The target, a flavodoxin domain-containing protein from Francisellaceae, had the sequence: MNILVIRGYSSENSFKQTIDVNNKKINLTVVHIGKPILVRKRLKQILSEHNFDNYDYIYVVSMSSCITSIIEERHFSKLCMITPFFLHSKSVRILLKSAPKDFFGCHILMLLNGFMGKFDSRIRVMLAELDIVTDNKYFEKGFENIQIITGLGHCLGEDGLLNIIREDLLAIAA

The starting design, a minibinder of 66 residues, had the sequence: KMSDAKIFAFFSDFSIEELELALKYTSAFYKSVEKMDIDIDDKQEKLDQIEMVMDAIKKQLEVKKS

Modelled complex:
């Protein structure tokens, strides 16, 4: 089983790892978007470097969830968003009053370049209960397949992310 | 994708107070991007886009304050 994980801009180096889940060998490919100002260019580069048909499941974290604006819809059924971050005019205005000031510019450029995520009933979404960066209520209204992960915030770290993916793969296999 | 008209329209719903904050944050972001260690052509493209955003915010402020 082959899994692609596309992490947000605060991540470490890209890597490949093999893990065992329920006596099944899972090949993880973990990549990230790097600097948020170049996120659209980086996601297009990931699309050119990886054939999404070669993966059984694809996990997209935070700002990487906006890849749904540039991928083919045939991949939506194998896509899972983890702590997604979409931009729209309402969320941008909220950012003016409550979020770190450095995020506003990046998010404006993403939005104005047409780099917004998509809502689709085929896409699965995982929200972190204690996440103050993701507008969880916005996603709860827009998606049908939502799971809330208790006791976690927006910043999952590598081990937290891998644990969520393991648990999701166990649940899928059941 | 980014056009002067789209950027201007995006800010049309913003209040004067919101536009002033947006201009302040966008100007600070411009300075931050100047210092980034990224490809020079990518940097210049982003700086040009940030300037278009600042200009659109300034135009909206002129309209709303006139």
């Amino acid at each position: 089983m082959n899994i692609l994980v596309i992490r947000g801009y605060s991540s470490e180096n890209s890597f490949k790892q093999t893990i065992d889940v329920n006596n099944k060998k899972i090949n993880l490919t973990v990549v990230h978007i790097g600097k948020p100002i170049l996120v659209r260019k980086r996601l297009k580069q990931i699309l050119s470097e990886h054939n999404f048909d070669n993966y059984d499941y694809i996990y997209v974290v935070s700002m990487s969830s906006c890849i749904t604006s540039i991928i083919e819809e045939r991949h939506f059924s194998k896509l899972c968003m983890i702590t997604p971050f979409f931009l729209h005019s309402k969320s941008v205005r909220i950012l003016l009053k409550s979020a770190p000031k450095d995020f506003f510019g990046c998010h404006i450029l993403m939005l104005l370049n047409g780099f917004m995520g998509k809502f689709d009933s085929r896409i699965r979404v995982m929200l972190a209960e204690l996440d103050i960066v993701t507008d969880n209520k916005y996603f709860e209204k827009g998606f049908e397949n939502i799971q809330i992960i208790t006791g976690l915030g927006h910043c999952l770290g590598e081990d937290g992310l891998l644990n969520i993916i393991r648990e999701d793969l166990l649940a899928i296999a059941a | 994708k980014m056009s002067d008209a789209k950027i201007f329209a995006f800010f049309s719903d913003f209040s004067i107070e919101e536009l002033e904050l947006a201009l302040k944050y966008t100007s600070a972001f411009y300075k931050s991007v100047e210092k980034m260690d990224i490809d020079i052509d990518d940097k210049q493209e982003k700086l040009d886009q940030i300037e278009m955003v600042m200009d659109a915010i300034k135009k909206q402020l002129e309209v709303k304050k006139s």

The site was largely helical. Its hydrophobic surface included target Ile37, Val92, Leu96, Phe104, Ile108, Leu109, Leu111 and Leu112, accompanied by the basic residues Arg40, Lys41, Arg93, Lys97 and Lys101. The binder met this surface with three helices and their adjoining loops. All structures, and all effects on binding, were computed rather than measured.

## Variant 1

Changing alanine 22 to serine, lysine 46 to tyrosine and isoleucine 50 to leucine improved predicted binding over the starting design. In binder helix 3, Tyr46 kept the contact with target Ile37 and added Leu109, plausibly because a ring covered these hydrophobic residues better than lysine. Ser22, in helix 2, still lay against target Phe104, and Leu50 against Leu109. Binder Met2 also gained a backbone hydrogen bond with target Leu112, and Glu18 a salt bridge with Lys97. No change could be credited individually, and all three passed into the working design.

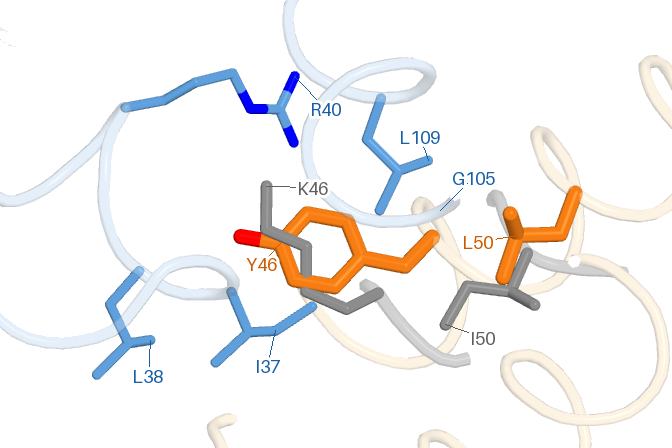
Lysine 46 to tyrosine and isoleucine 50 to leucine, with old side chains in gray, new ones in orange, and target residues including Ile37 and Leu109 in blue. Each close-up shows one of several predicted models, with close polar atoms joined by dashes; the text goes by what most predictions agree on, which may be fewer bonds.

## Variant 2

Carrying lysine 1 to histidine, glutamate 18 to tryptophan and glutamine 49 to tyrosine, the binder was severely impaired in predicted binding relative to the working design. It could not be placed reliably on the target. Glu18 had paired with target Lys97, and Gln49 had hydrogen-bonded to target Asn113, so bulky rings may have disrupted useful polar contacts.

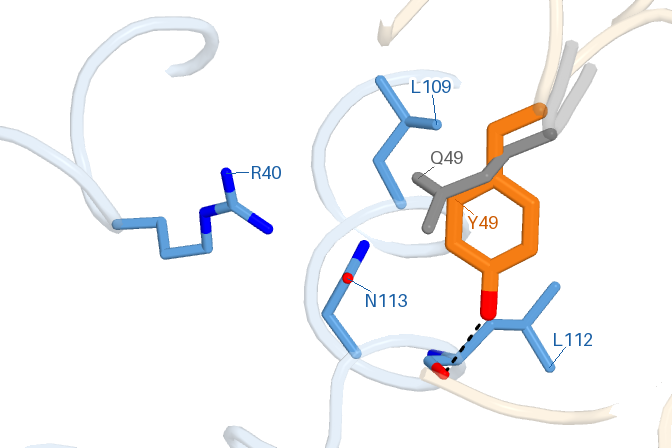
Glutamine 49 to tyrosine, beside target Arg40, Leu109, Leu112 and Asn113.

## Variant 3

With phenylalanine 14 changed to isoleucine, aspartate 42 to glutamate and valine 53 to leucine, the binder was modelled as a looser partner. Ile14 still met target Arg93, and Glu42 preserved the salt bridge to target Lys41. However, binder positions 49 and 53 both lost target Leu112, and Glu18 lost its bridge to target Lys97, suggesting that these substitutions together unsettled the fit.

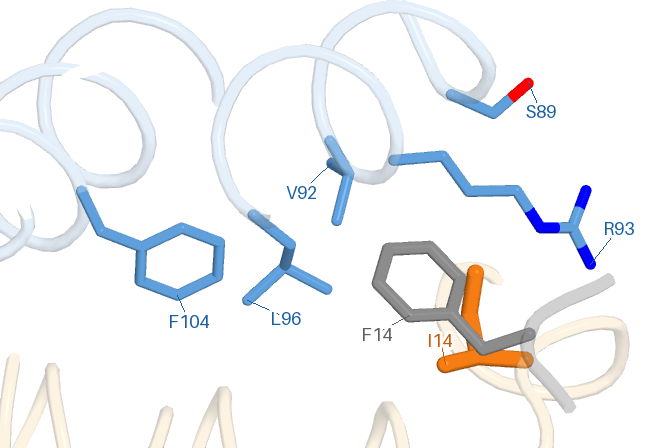
Phenylalanine 14 to isoleucine, beside target Val92, Arg93 and Leu96.

## Variant 4

The combination of glutamate 18 to glutamine, tyrosine 46 to isoleucine, leucine 50 to aspartate and valine 53 to methionine reduced predicted binding. Neutral Gln18 gave up the salt bridge to target Lys97, while Asp50 only grazed target Leu109, a poor neighbour for a carboxylate. These costs probably outweighed any benefit from Met53 reaching that same leucine. Ile46 retained the tyrosine's partners.

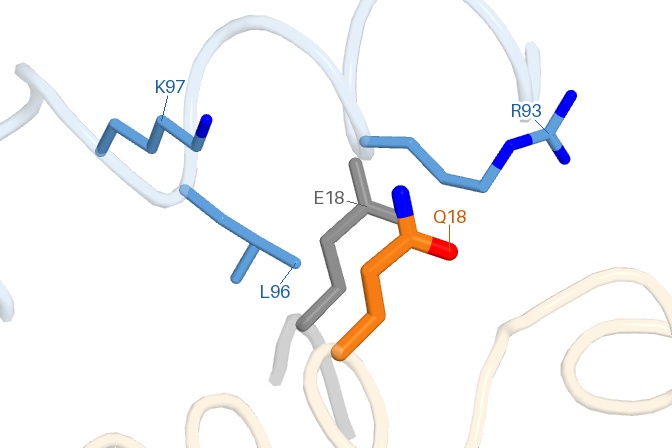
Glutamate 18 to glutamine, with target Arg93, Leu96 and Lys97.

## Variant 5

The binder received four changes: leucine 21 to phenylalanine, aspartate 42 to asparagine, glutamate 45 to arginine and tyrosine 46 to arginine. A predicted impairment followed. Phe21 scarcely reached target Leu96, Asn42 lost the bridge to target Lys41, and Arg46 lost target Ile37. Removing two acids and adding two arginines near a basic part of the site was probably also electrostatically unfavorable.

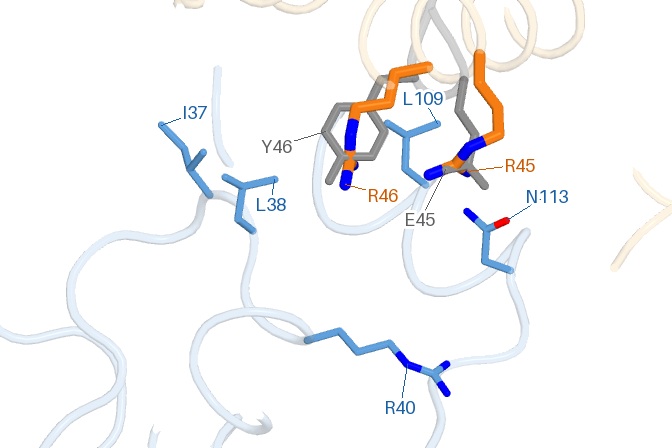
Tyrosine 46 to arginine and glutamate 45 to arginine, with target Ile37, Arg40, Leu109 and Asn113.

## Variant 6

In silico, the phenylalanine 14 to leucine variant had an affinity on par with the working design. From the loop after binder helix 1, leucine kept target Arg93 and added Val92, although contacts elsewhere lapsed, including the bridge from Glu18 to target Lys97. The ring therefore appeared dispensable, but the change was not carried forward.

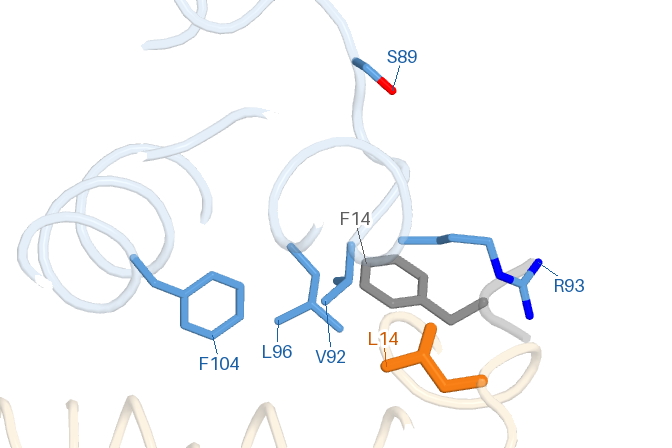
Phenylalanine 14 to leucine, with target Val92, Arg93 and Phe104.

## Variant 7

When the binder took on lysine 1 to methionine, the result was an improvement in predicted binding. The terminal lysine had only brushed target Leu112 and Asn113, whereas methionine settled against Leu112, as binder Gln49 lost that contact. An uncharged, flexible side chain presumably suited the leucine better. Met1 joined the working design.

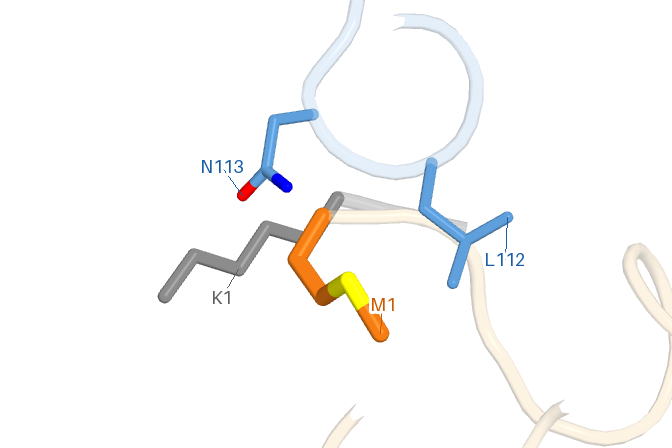
Lysine 1 to methionine, beside target Leu112 and Asn113.

## Variant 8

Carrying valine 53 to alanine, the binder was essentially unchanged in computed binding. The shorter side chain in helix 3 made only marginal contact with target Ile108 and Leu112, which suggested that valine's packing against them contributed little. The working design kept valine.

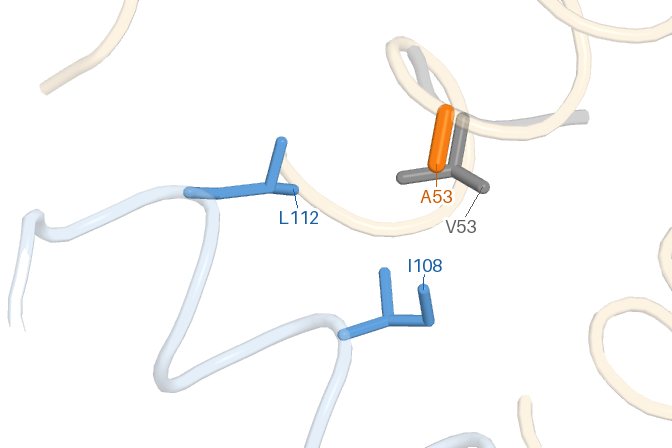
Valine 53 to alanine, beside target Ile108 and Leu112.

## Variant 9

Once phenylalanine 10 to leucine, aspartate 13 to proline and phenylalanine 14 to methionine were introduced, the binder was predicted to be a far looser partner. In helix 1, Leu10 no longer reached target His88, and Pro13 lost a backbone hydrogen bond to target Arg93. Proline may also have distorted the end of the helix. Met14 kept its predecessor's contacts and added target Val92, making it the least obvious cause.

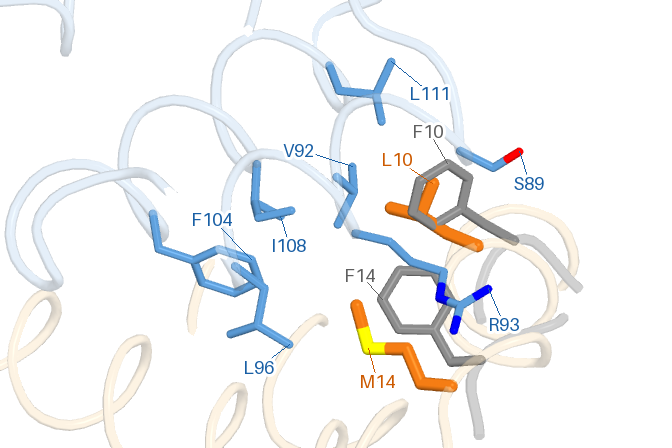
Phenylalanine 10 to leucine and phenylalanine 14 to methionine, with target Ser89, Val92, Arg93 and Leu111.

## Variant 10

The effect of lysine 24 to glutamate was to improve predicted binding. This helix 2 position had made no stable contact, and glutamate only just reached target Lys101, so direct packing did not explain the gain. Reversing the charge near a basic surface may have replaced repulsion with attraction. Glu24 was carried forward.

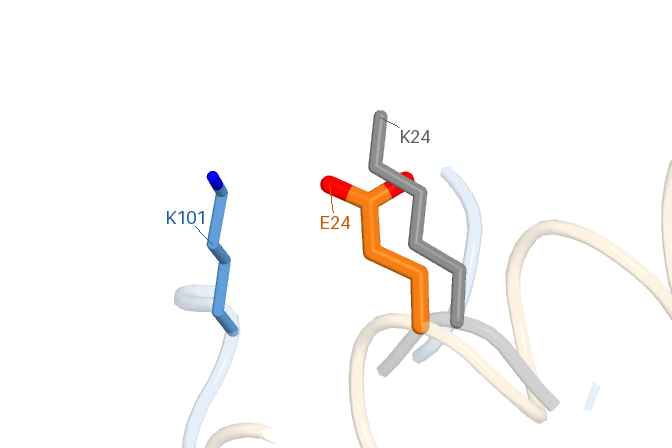
Lysine 24 to glutamate, with target Lys101.

## Variant 11

The next changes were lysine 6 to glutamate, isoleucine 7 to leucine, serine 12 to glycine and tyrosine 25 to glutamine. Enhanced binding was predicted. In helix 2, Gln25 gave up target Phe104 but hydrogen-bonded to the backbone of Leu96. In helix 1, Leu7 stayed on target Leu112, while Phe10 gained target Ile108 and Phe11 gained target Phe104. Glu6 and Gly12 made no lasting contact, and helix 3 lost some packing. The new hydrogen bond and a better seated first helix were both plausible causes. All four changes entered the working design.

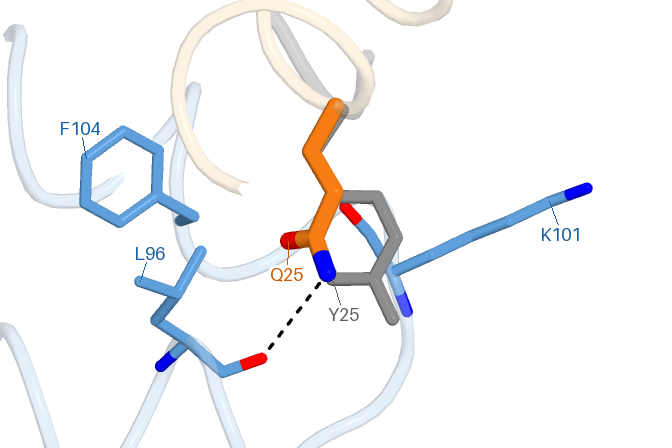
Tyrosine 25 to glutamine, with target Leu96, Lys101 and Phe104.

## Variant 12

With methionine 1 to histidine, glutamate 18 to glutamine, glutamine 49 to leucine and leucine 50 to glutamine, computed affinity declined sharply. No dependable bound structure emerged. The changes removed the charge that paired with target Arg93 and Lys97, the amide that bonded to Asn113, and hydrophobic partners of Leu109 and Leu112. Any of these might have mattered.

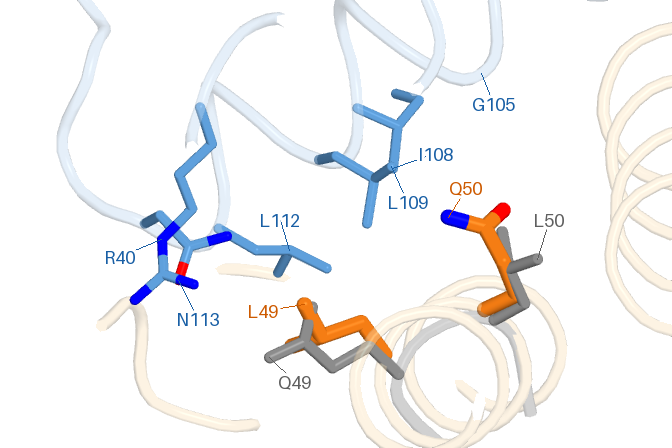
Glutamine 49 to leucine and leucine 50 to glutamine, with target Leu109, Leu112 and Asn113.

## Variant 13

Taking on methionine 1 to leucine, serine 22 to threonine, threonine 26 to valine and aspartate 42 to glutamate resulted in a large predicted loss of binding. The altered residues largely kept their partners, but binder Phe10 and Phe11 both lost target Ile108, and Phe11 also lost Phe104. The added methyl group of Thr22, next to target Phe104, may have disturbed this packing, although it was not tested alone.

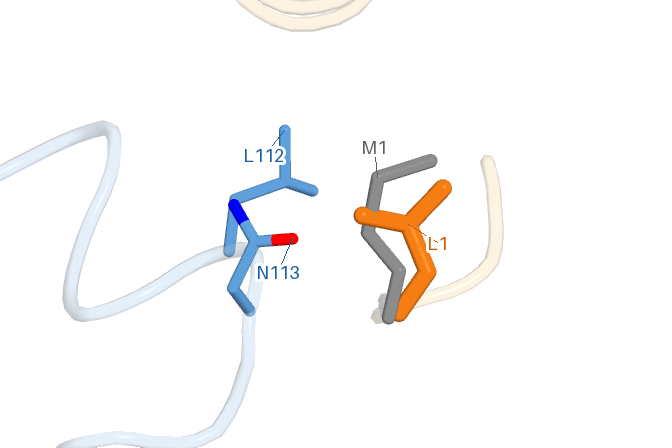
Methionine 1 to leucine, beside target Leu112 and Asn113.

## Variant 14

Bearing leucine 7 to valine, phenylalanine 11 to isoleucine, aspartate 13 to serine and tyrosine 46 to tryptophan, the binder was greatly impaired in modelled binding. Its placement was too uncertain to assign contacts. Smaller, β-branched residues in helix 1 might have covered target Phe104, Ile108 and Leu112 poorly, or tryptophan might have crowded target Ile37, Arg40 and Leu109.

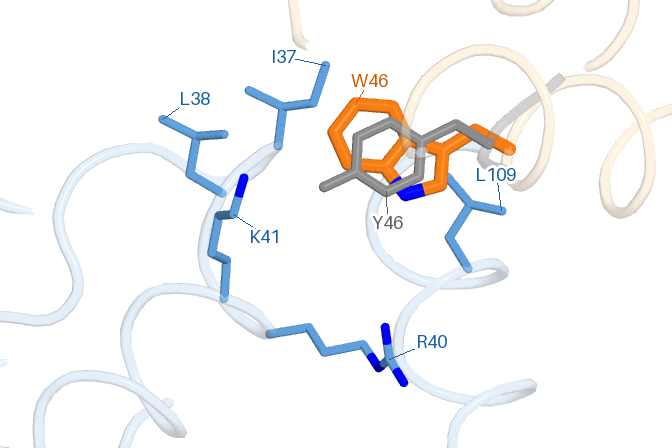
Tyrosine 46 to tryptophan, with target Ile37, Arg40 and Leu109.

## Variant 15

Changing serine 22 to lysine made the binder a much looser predicted partner. Lysine kept target Phe104 and formed hydrogen bonds to the backbone of target Leu96, Lys97 and Ala99. Yet binder Phe10 exchanged target His88 and Ser89 for Arg93, and Met1 lost target Asn113. The long, positive side chain seemed to have shifted the binder while adding charge beside basic residues, costs that new hydrogen bonds apparently could not repay.

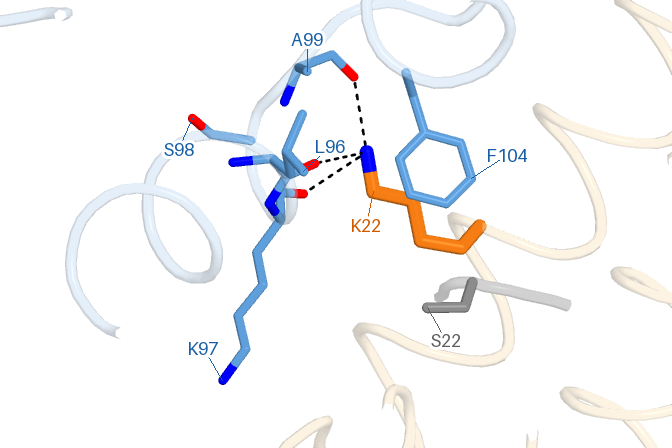
Serine 22 to lysine, with target Leu96, Lys97, Ala99 and Phe104.

## Variant 16

Together, methionine 2 to glutamine, glutamate 18 to alanine, serine 22 to leucine and valine 53 to proline greatly reduced predicted binding. Without a trustworthy model of the complex, the cause remained uncertain. Candidates included poorer packing against target Leu111 and Leu112, loss of the Glu18 salt bridges, excess bulk at binder position 22 and a proline within helix 3.

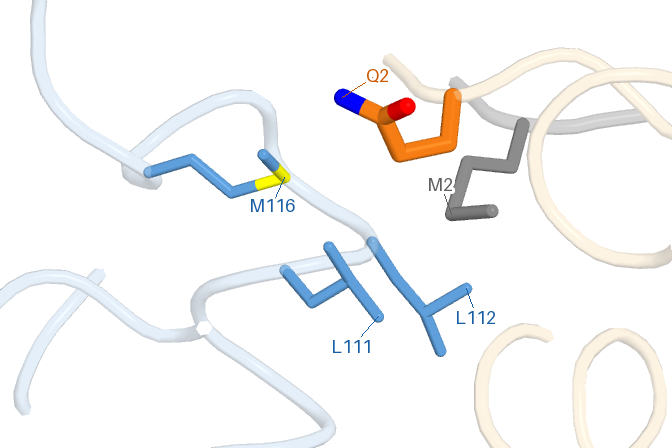
Methionine 2 to glutamine, with target Leu111, Leu112 and Met116.

## The resulting design

The best design combined the changes of variants 1, 7, 10 and 11 and was predicted to bind far better than the starting design, with a confidently modelled interface. Its sequence was: MMSDAELFAFFGDFSIEELELSLEQTSAFYKSVEKMDIDIDDKQEYLDQLEMVMDAIKKQLEVKKS

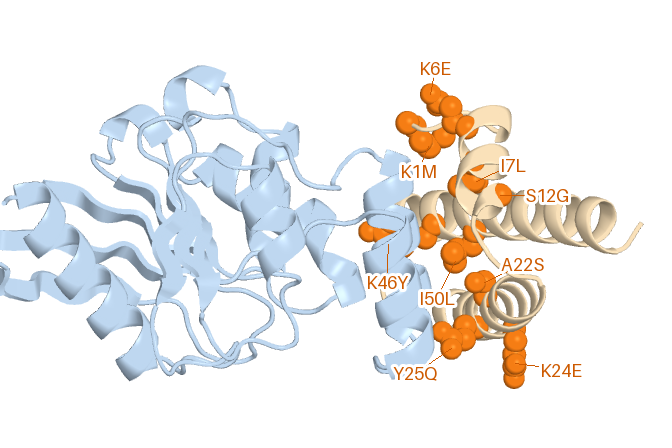
The final complex, with the target in pale blue, the binder in pale orange and side chains differing from the start as orange spheres.

The predictions favored broad hydrophobic coverage. Binder Met1, Met2 and Leu7 gathered around target Leu112; the rings of Phe10 and Phe11 covered target Val92, Phe104 and Ile108; and Phe29, Tyr46 and Leu50 covered target Ile37 and Leu109. Around this core they favored acids facing the target's basic residues: Glu18 with Arg93 and Lys97, Glu24 near Lys101, Asp42 with Lys41 and Glu45 with Arg40. Binder Gln25 and Gln49 supplied hydrogen bonds, and a small residue appeared to suit position 22. Position 14 tolerated leucine, and position 53 alanine.

The predictions disfavored lysine at binder positions 1, 22 and 24, each examined alone. More tentatively, because the evidence came from combined changes, they argued against removing the interface acids, shrinking Phe10 or Phe11, making position 50 polar, or placing proline in a helix.